Student: A tryptophan sits among the helices of this site on a DUF222 domain-containing protein from Mycobacteriales. How does our nanobody meet it?

The target is: MTLIMNKQLAWELADQLGADMSDEERTAVFVTLGSGDHTAAIHRLINIATKCRHSLPIGTAKRFHAWAHAHHLQDRYAQILARIEAACITEAGLMHEARDGVRATDL

The starting nanobody is: EVQLVESGGGVVQPGGSLRLSCVASRITVSSSAMAWYRQTPGNQRDWLATISRGGYLGYADSVKGRFTVSRDNAKNTVYLQMNSLRPEDTALYYCRDPMNDYWGQGTLVTVSS

Predicted starting complex, target first:
Amino acid sequence: MTLIMNKQLAWELADQLGADMSDEERTAVFVTLGSGDHTAAIHRLINIATKCRHSLPIGTAKRFHAWAHAHHLQDRYAQILARIEAACITEAGLMHEARDGVRATDL
Amino acid sequence: EVQLVESGGGVVQPGGSLRLSCVASRITVSSSAMAWYRQTPGNQRDWLATISRGGYLGYADSVKGRFTVSRDNAKNTVYLQMNSLRPEDTALYYCRDPMNDYWGQGTLVTVSS
């Protein structure tokens, strides 16, 4: 479960952040993803997202939240996880028919 | 079953160009990331280029400016345009779907005078 979650989250983040990455950042991310080190790729991508203040679609944010808890990273990502939790409360009130990606949370 | 079939390899002189094709079946290339790798004897496969689902491109420093990855969704095909080829580009070239870990069988490129 953890390896599958890592891979899916890593590639999803790469897709969401593609426009925010420089050429050098994209090279490093794709090399890391290609080598199979999805955990390192996720850390790289989250660092890019927070530096650029990129908003993640709520579905991607929920996957990151689950990943961070599964890896016991609650302290490292405490502020980001709190923002995701707050966004999920708001989104739950609206999400019965809403599409993913409209309500995003800043990292 | 998913198949990735590379073609377009061959023998070319230094400074020459080749375009490799990777035709996919049972997957949609626009719904996955697609990548090119190459391998020389006795070495691991080296990453060269990736096109993400969203169309974002990444290149290894060794090929940046010389190689271009692209995709034709209507033909379910990914391309690697290789320009200014050098003898060190001689290798077996592989197409890969790294999200699902599918590999093609490879196409040989030989750059020789």

Tutor: Binder Ala33, Pro98 and Met99 gather around that residue, target Trp11. Binder Trp47, Thr50 and Ser52 lie against another aromatic, target Phe30, and binder Arg53 pairs with target Asp15. All structures and outcomes here are computed, with nothing measured. Numbering is sequential along each chain, without an antibody scheme. Every replacement is in the binder, and each mutant is compared with its parent, the best design so far.

Student: What does Ala33Val/Leu57Asp/Pro98Leu/Met99Tyr do? Ala33 in CDR1 and Pro98 and Met99 in CDR3 touch target Trp11, while Leu57 in CDR2 makes a backbone hydrogen bond to target Arg26.

Tutor: It ranks far lower, and the nanobody cannot be placed reliably on the target. Larger side chains may crowd the tryptophan, though no single replacement can be blamed.

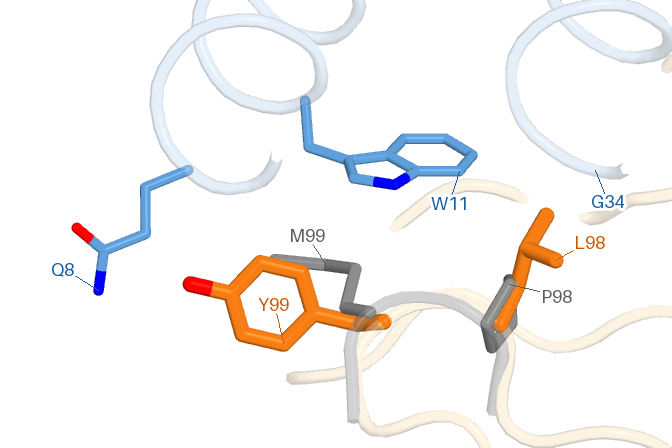
Met99Tyr and Pro98Leu are shown near target Gln8, Trp11 and Gly34, with old side chains gray, new ones orange and target residues blue. Each close-up shows one of several predicted models, with close polar atoms joined by dashes; the text follows the consensus of the predictions, so the two can differ.

Student: And Thr50Val/Arg53Tyr/Tyr56Phe/Tyr59Asn, all in CDR2? Thr50 touches target Phe30, Arg53 forms a salt bridge with target Asp15, Tyr56 covers target Gly18 and Ala19, and the Tyr59 backbone bonds to target Thr27.

Tutor: This mutant ranks much worse, with no dependable model of the complex. Losing the charge pair could contribute, as could the other replacements.

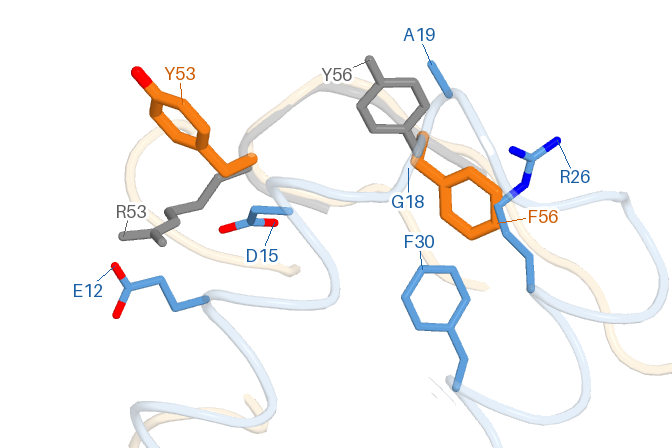
Arg53Tyr and Tyr56Phe are overlaid on the parent's pose near target Asp15, Gly18 and Ala19.

Student: What about Thr50Ile alone, where threonine rests against target Phe30?

Tutor: It is predicted to be strongly deleterious, and the binding arrangement becomes uncertain. A hydrophobic group often suits an aromatic neighbour, but this spot may depend on threonine's hydroxyl as well as its compact shape.

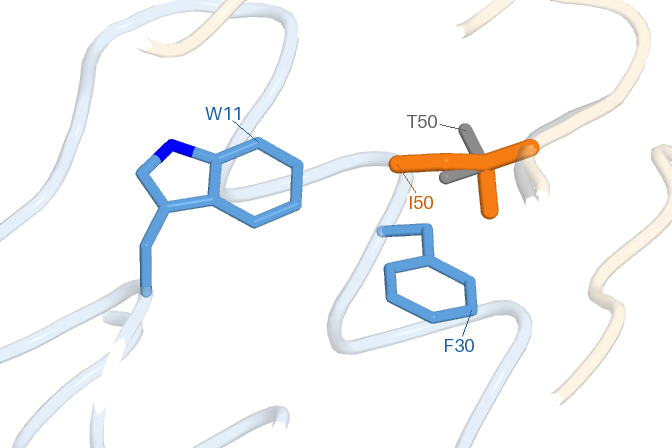
Thr50Ile is overlaid on the parent's pose beside target Trp11 and Phe30.

Student: How does Thr28Ile/Arg53Leu/Gly54Leu/Met99Leu fare? Thr28 in CDR1 has no lasting contact, Arg53 pairs with target Asp15, Gly54 grazes that aspartate, and Met99 leans on target Trp11.

Tutor: It ranks far below the parent, and its contacts cannot be trusted. Leucine cannot replace arginine's charge, which is one possible cost among several.

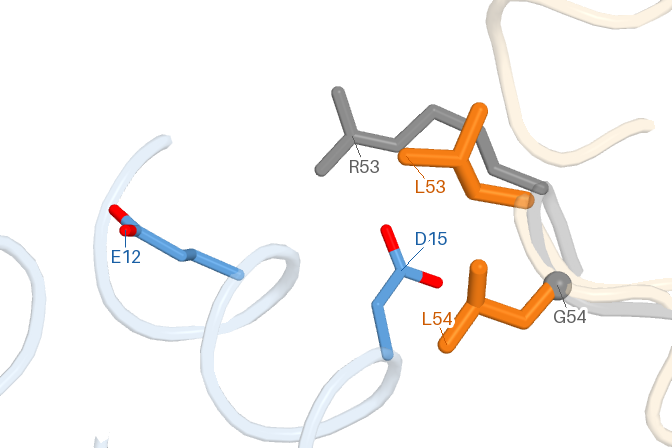
Arg53Leu and Gly54Leu are superimposed on the parent's pose by target Glu12 and Asp15.

Student: Tyr59 hydrogen-bonds to target Thr27 through its backbone. What happens with Tyr59Gln?

Tutor: The mutant ranks much lower and has no reliable placement. Glutamine offers the same backbone groups, so that bond does not explain the drop.

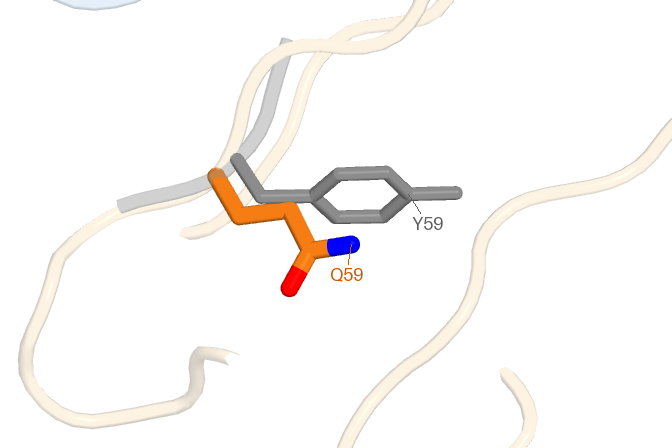
Tyr59Gln is shown, with no target residue near enough to draw.

Student: And Arg53Ala? The arginine both lies against target Asp15 and forms a salt bridge with it.

Tutor: That ranks worse. Alanine only brushes the aspartate. Binder Ser52 and the Gly54 backbone gain hydrogen bonds to it, and binder Met99 reaches target Lys7, but these gains apparently fall short of replacing a long, positive side chain.

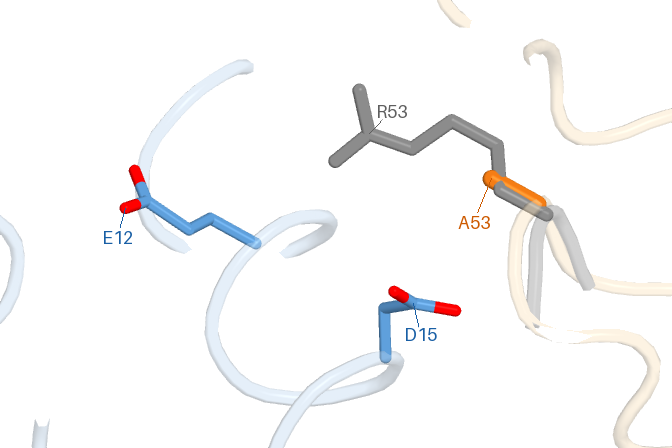
Arg53Ala appears beside target Glu12 and Asp15.

Student: Consider Thr50Gly/Tyr56Phe/Gly58Arg/Pro98Gly. Thr50 contacts target Phe30, Gly58 skims it, Tyr56 covers target Gly18 and Ala19, and Pro98 meets target Trp11.

Tutor: The combination is predicted to be highly deleterious, leaving no trustworthy pose. New glycines remove packing surface and loosen the backbone, while arginine adds bulk; any of these might matter.

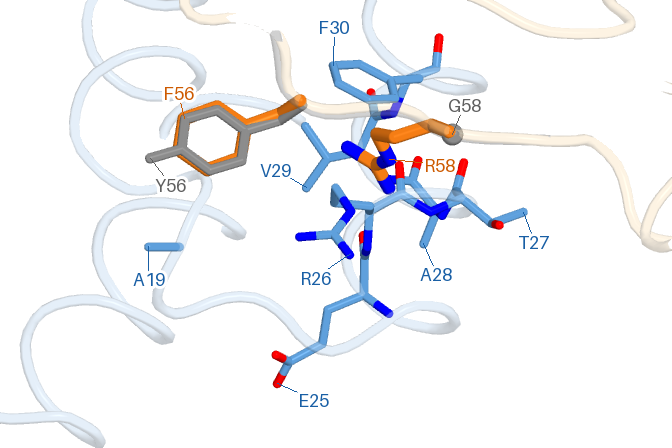
Tyr56Phe and Gly58Arg are laid onto the parent's pose near target Ala19, Arg26, Thr27 and Phe30.

Student: What does Tyr56Arg do to the contact with target Gly18 and Ala19?

Tutor: It ranks far worse, and the interface is left unresolved. Those small target residues expose a shallow stretch of helix, which probably suits a flat ring better than a flexible, charged chain.

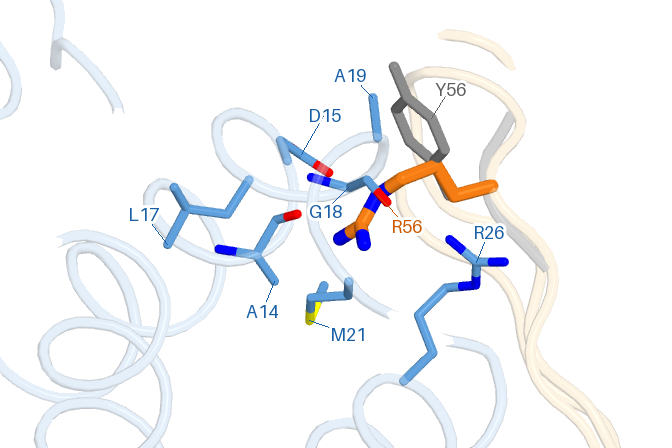
Tyr56Arg is overlaid on the parent's pose near target Asp15, Gly18, Ala19 and Arg26.

Student: And Tyr56Asn, on that same patch?

Tutor: This also ranks much lower, without a credible pose. Asparagine is small and neutral, so charge alone cannot explain both results. Loss of the broad aromatic surface is the likelier common cause.

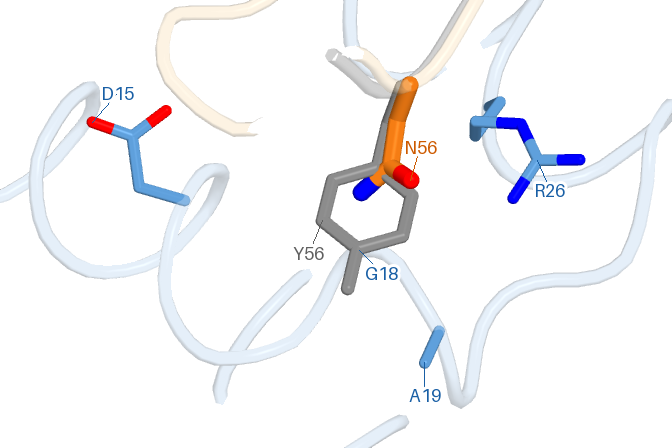
Tyr56Asn is set on the parent's pose beside target Gly18 and Ala19.

Student: How about Tyr59Asn, at the backbone bond to target Thr27?

Tutor: It ranks lower, and its placement is uncertain. As with glutamine, the contacts offer no clear explanation. The starting design is still the parent.

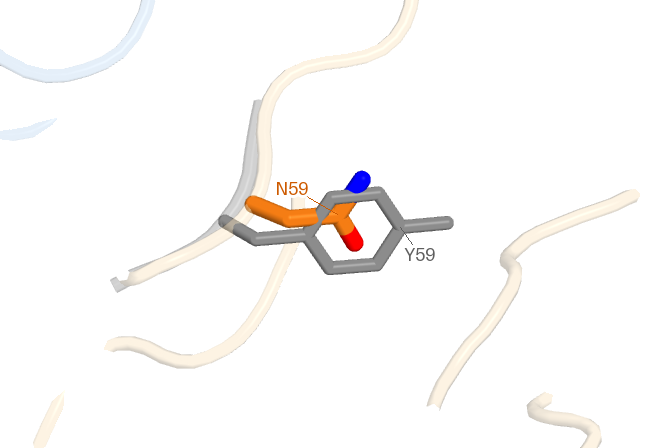
Tyr59Asn is shown without target residues, none being close enough.

Student: Val29 in CDR1 makes no persistent contact with the target. What comes of Val29Ile?

Tutor: The mutant ranks higher and becomes the parent. Ile29 has no regular target contact either. Its extra carbon might help support the loop from within, but that is conjecture.

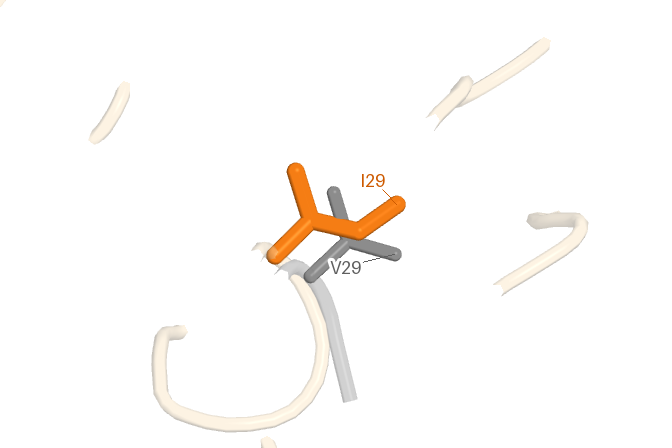
Val29Ile is pictured with no target residue in drawing range.

Student: What about Ser52Asn/Arg53Asn/Tyr59Ser/Arg96Ser? In that order, the old residues touch target Phe30, pair with Asp15, bond to Thr27 and, from CDR3, bond to the Gly34 backbone.

Tutor: It ranks far worse than the new parent, with no well-defined complex. Removing both arginines may cost important polar interactions, although their share cannot be separated out.

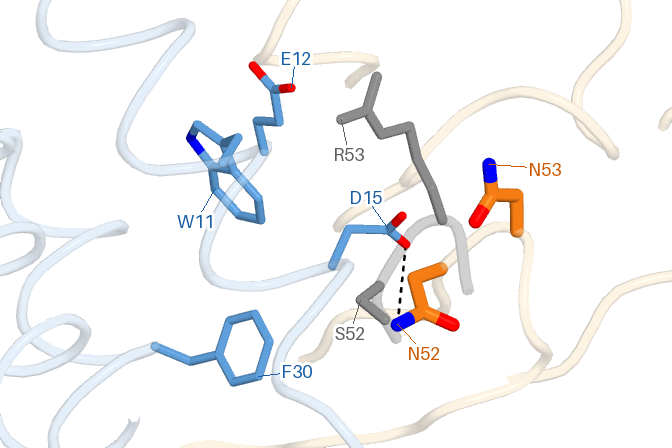
Arg53Asn and Ser52Asn are shown with target Trp11, Glu12, Asp15 and Phe30.

Student: And Thr50Val by itself, against target Phe30?

Tutor: The replacement is predicted to be severely deleterious, and no reliable pose emerges. Valine has nearly threonine's shape, with a methyl in place of the hydroxyl. Together with Thr50Ile, this suggests that the hydroxyl matters, though no target partner for it is evident.

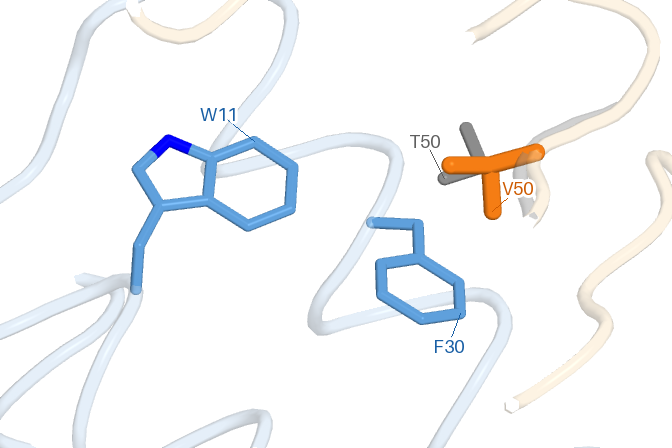
Thr50Val is superimposed on the parent's pose near target Trp11 and Phe30.

Student: In this parent, Leu57 only grazes target Arg26 and Phe30. How does Leu57Ile do?

Tutor: It ranks better and is carried forward with Val29Ile. Ile57 makes the backbone hydrogen bond to target Arg26 that leucine made in the starting design. Isoleucine branches close to the main chain and favors an extended conformation, which may hold that bond in line.

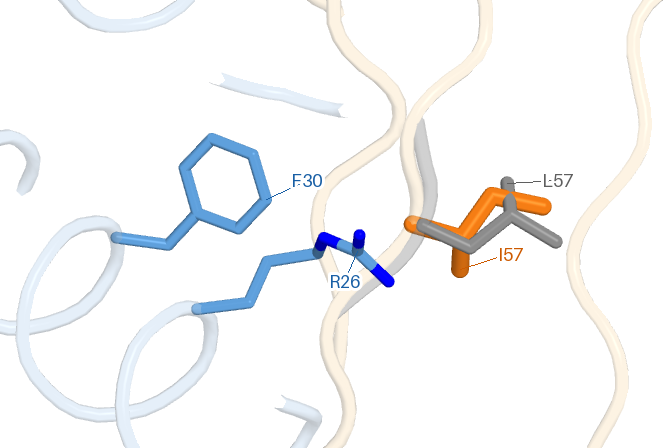
Leu57Ile is drawn beside target Arg26 and Phe30.

Student: What happens with Tyr59Gly, where the backbone still bonds to target Thr27?

Tutor: It is predicted to be roughly neutral, so the parent keeps tyrosine. Glycine preserves the bond, implying that the ring is dispensable, at least in this parent. Why glutamine and asparagine fare poorly in the starting design remains unexplained.

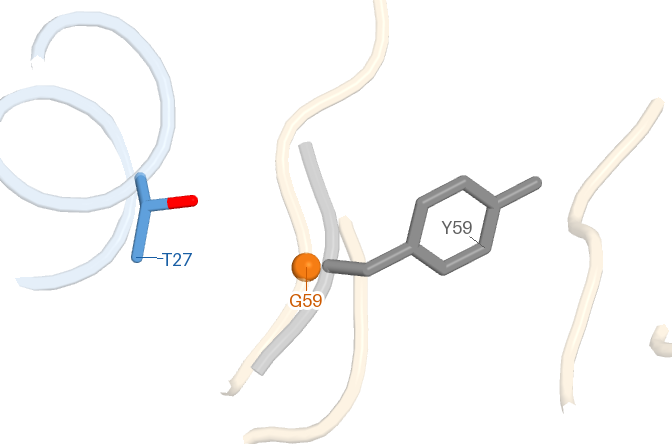
Tyr59Gly is shown next to target Thr27.

Student: Consider Thr28Ser/Ser52Thr/Gly54Leu/Pro98His. Thr28 has no lasting contact, Ser52 touches target Phe30, Gly54 skims target Asp15, and Pro98 rests on target Trp11.

Tutor: This mutant ranks higher, and all four replacements pass into the parent. Thr52 keeps the Phe30 contact and hydrogen-bonds to target Asp15. Leu54 lies against that aspartate and bonds to it through the backbone. His98 stays on Trp11 and adds a backbone hydrogen bond to target Lys7, while Ser28 remains without a steady partner.

Elsewhere, binder Thr50 now touches target Trp11, and binder Tyr56 touches target Asp15. Binder Arg53 stops packing against Asp15 but keeps that salt bridge and adds one to target Glu12. The richer network around the acidic patch plausibly helps, but no replacement can take individual credit.

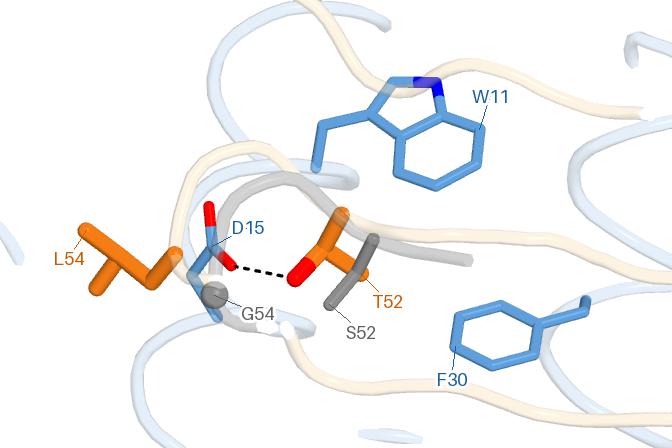
Ser52Thr and Gly54Leu appear with target Trp11, Asp15 and Phe30.

Student: And Thr50Ile/Thr52Asn/Ile57Tyr/Asp101Gly? Thr50 touches both target aromatics, Thr52 meets target Asp15 and Phe30, the Ile57 backbone bonds to target Arg26, and Asp101 in CDR3 pairs with target Lys7.

Tutor: It ranks far lower, with no convincing placement. Thr50Ile is damaging alone in the starting design and may suffice here, though losing the salt bridge could add to the cost.

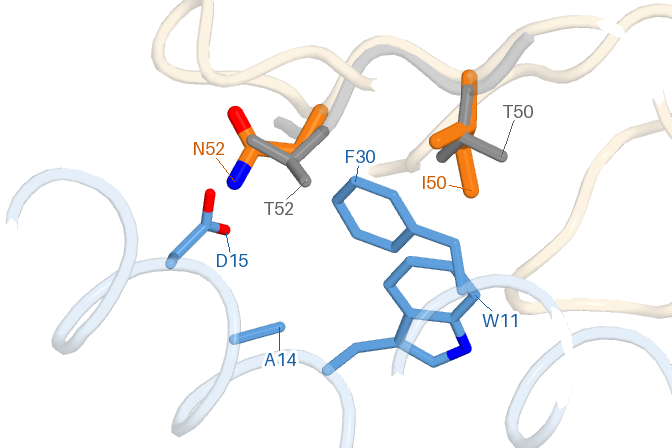
Thr52Asn and Thr50Ile are overlaid on the parent's pose near target Trp11, Asp15 and Phe30.

Student: His98 lies against target Trp11 and makes a backbone bond to target Lys7. What does His98Val do?

Tutor: The mutant ranks much worse. Valine still touches the tryptophan, but the backbone bond disappears. Binder Met99 also loses target Lys7 and Gln8, and binder Arg53 loses target Glu12. Valine may reshape CDR3 enough to shift the wider interface.

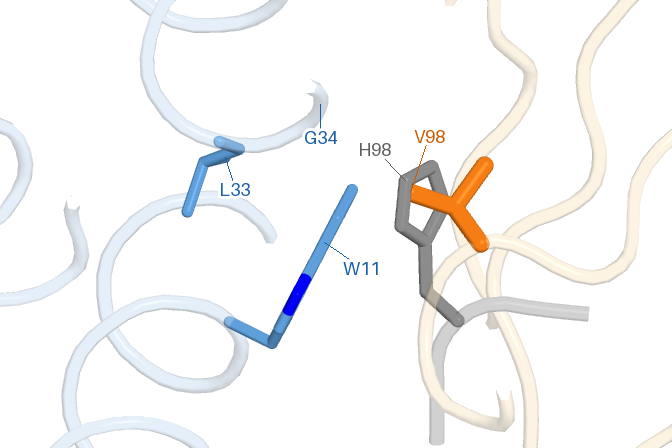
His98Val is shown among target Trp11, Leu33 and Gly34.

Student: What about Asp101Trp, at the salt bridge with target Lys7?

Tutor: It is predicted to be strongly deleterious. The new ring contacts target Lys7 and His38, but the charge pair is gone. So are the bridge from binder Arg53 to target Glu12 and the backbone bonds from binder Ile57 and His98 to target Arg26 and Lys7. Added bulk seems a poor substitute for a complementary charge.

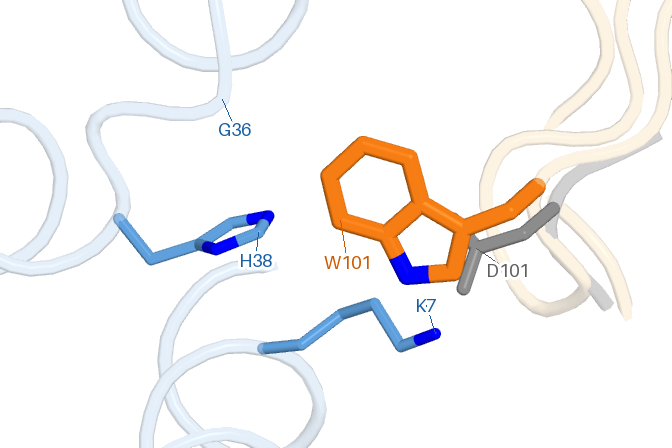
Asp101Trp is drawn with target Lys7, Gly36 and His38.

Student: Which design comes out best overall?

Tutor: The one carrying Thr28Ser/Val29Ile/Ser52Thr/Gly54Leu/Leu57Ile/Pro98His. It ranks far higher than the start, and its interface is predicted with confidence.

Its sequence is: EVQLVESGGGVVQPGGSLRLSCVASRISISSSAMAWYRQTPGNQRDWLATITRLGYIGYADSVKGRFTVSRDNAKNTVYLQMNSLRPEDTALYYCRDHMNDYWGQGTLVTVSS

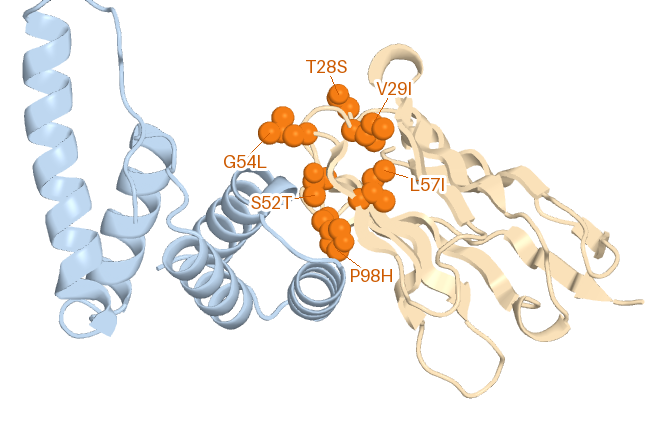
The whole final complex shows the target in pale blue and the binder in pale orange, with side chains that differ from the start as orange spheres.

Student: So what does this target want from a binder?

Tutor: The predictions favor a close fit around its aromatics. Binder Ala33, Thr50, His98 and Met99 surround target Trp11, while binder Trp47, Thr50 and Thr52 meet target Phe30. Single replacements support a small, hydroxyl-bearing threonine at 50, histidine over valine at 98, and tyrosine's ring at 56 across target Gly18 and Ala19.

They also favor matched charges: binder Arg53 facing target Glu12 and Asp15, and binder Asp101 facing target Lys7. Binder Lys64 pairs with target Asp23 too, though no mutant tests it. Binder Thr52 and Leu54 add hydrogen bonds to target Asp15, and binder Arg96 bonds to the target Gly34 backbone, but their separate worth is unknown.

Binder positions 57 and 59 hold target Arg26 and Thr27 through the backbone, with isoleucine preferred at 57 and tyrosine or glycine acceptable at 59. Isoleucine is also favored at 29, without direct contact. On these predictions, avoid valine or isoleucine at 50, amide side chains at 59, removing the ring at 56, and giving up the charges at 53 and 101.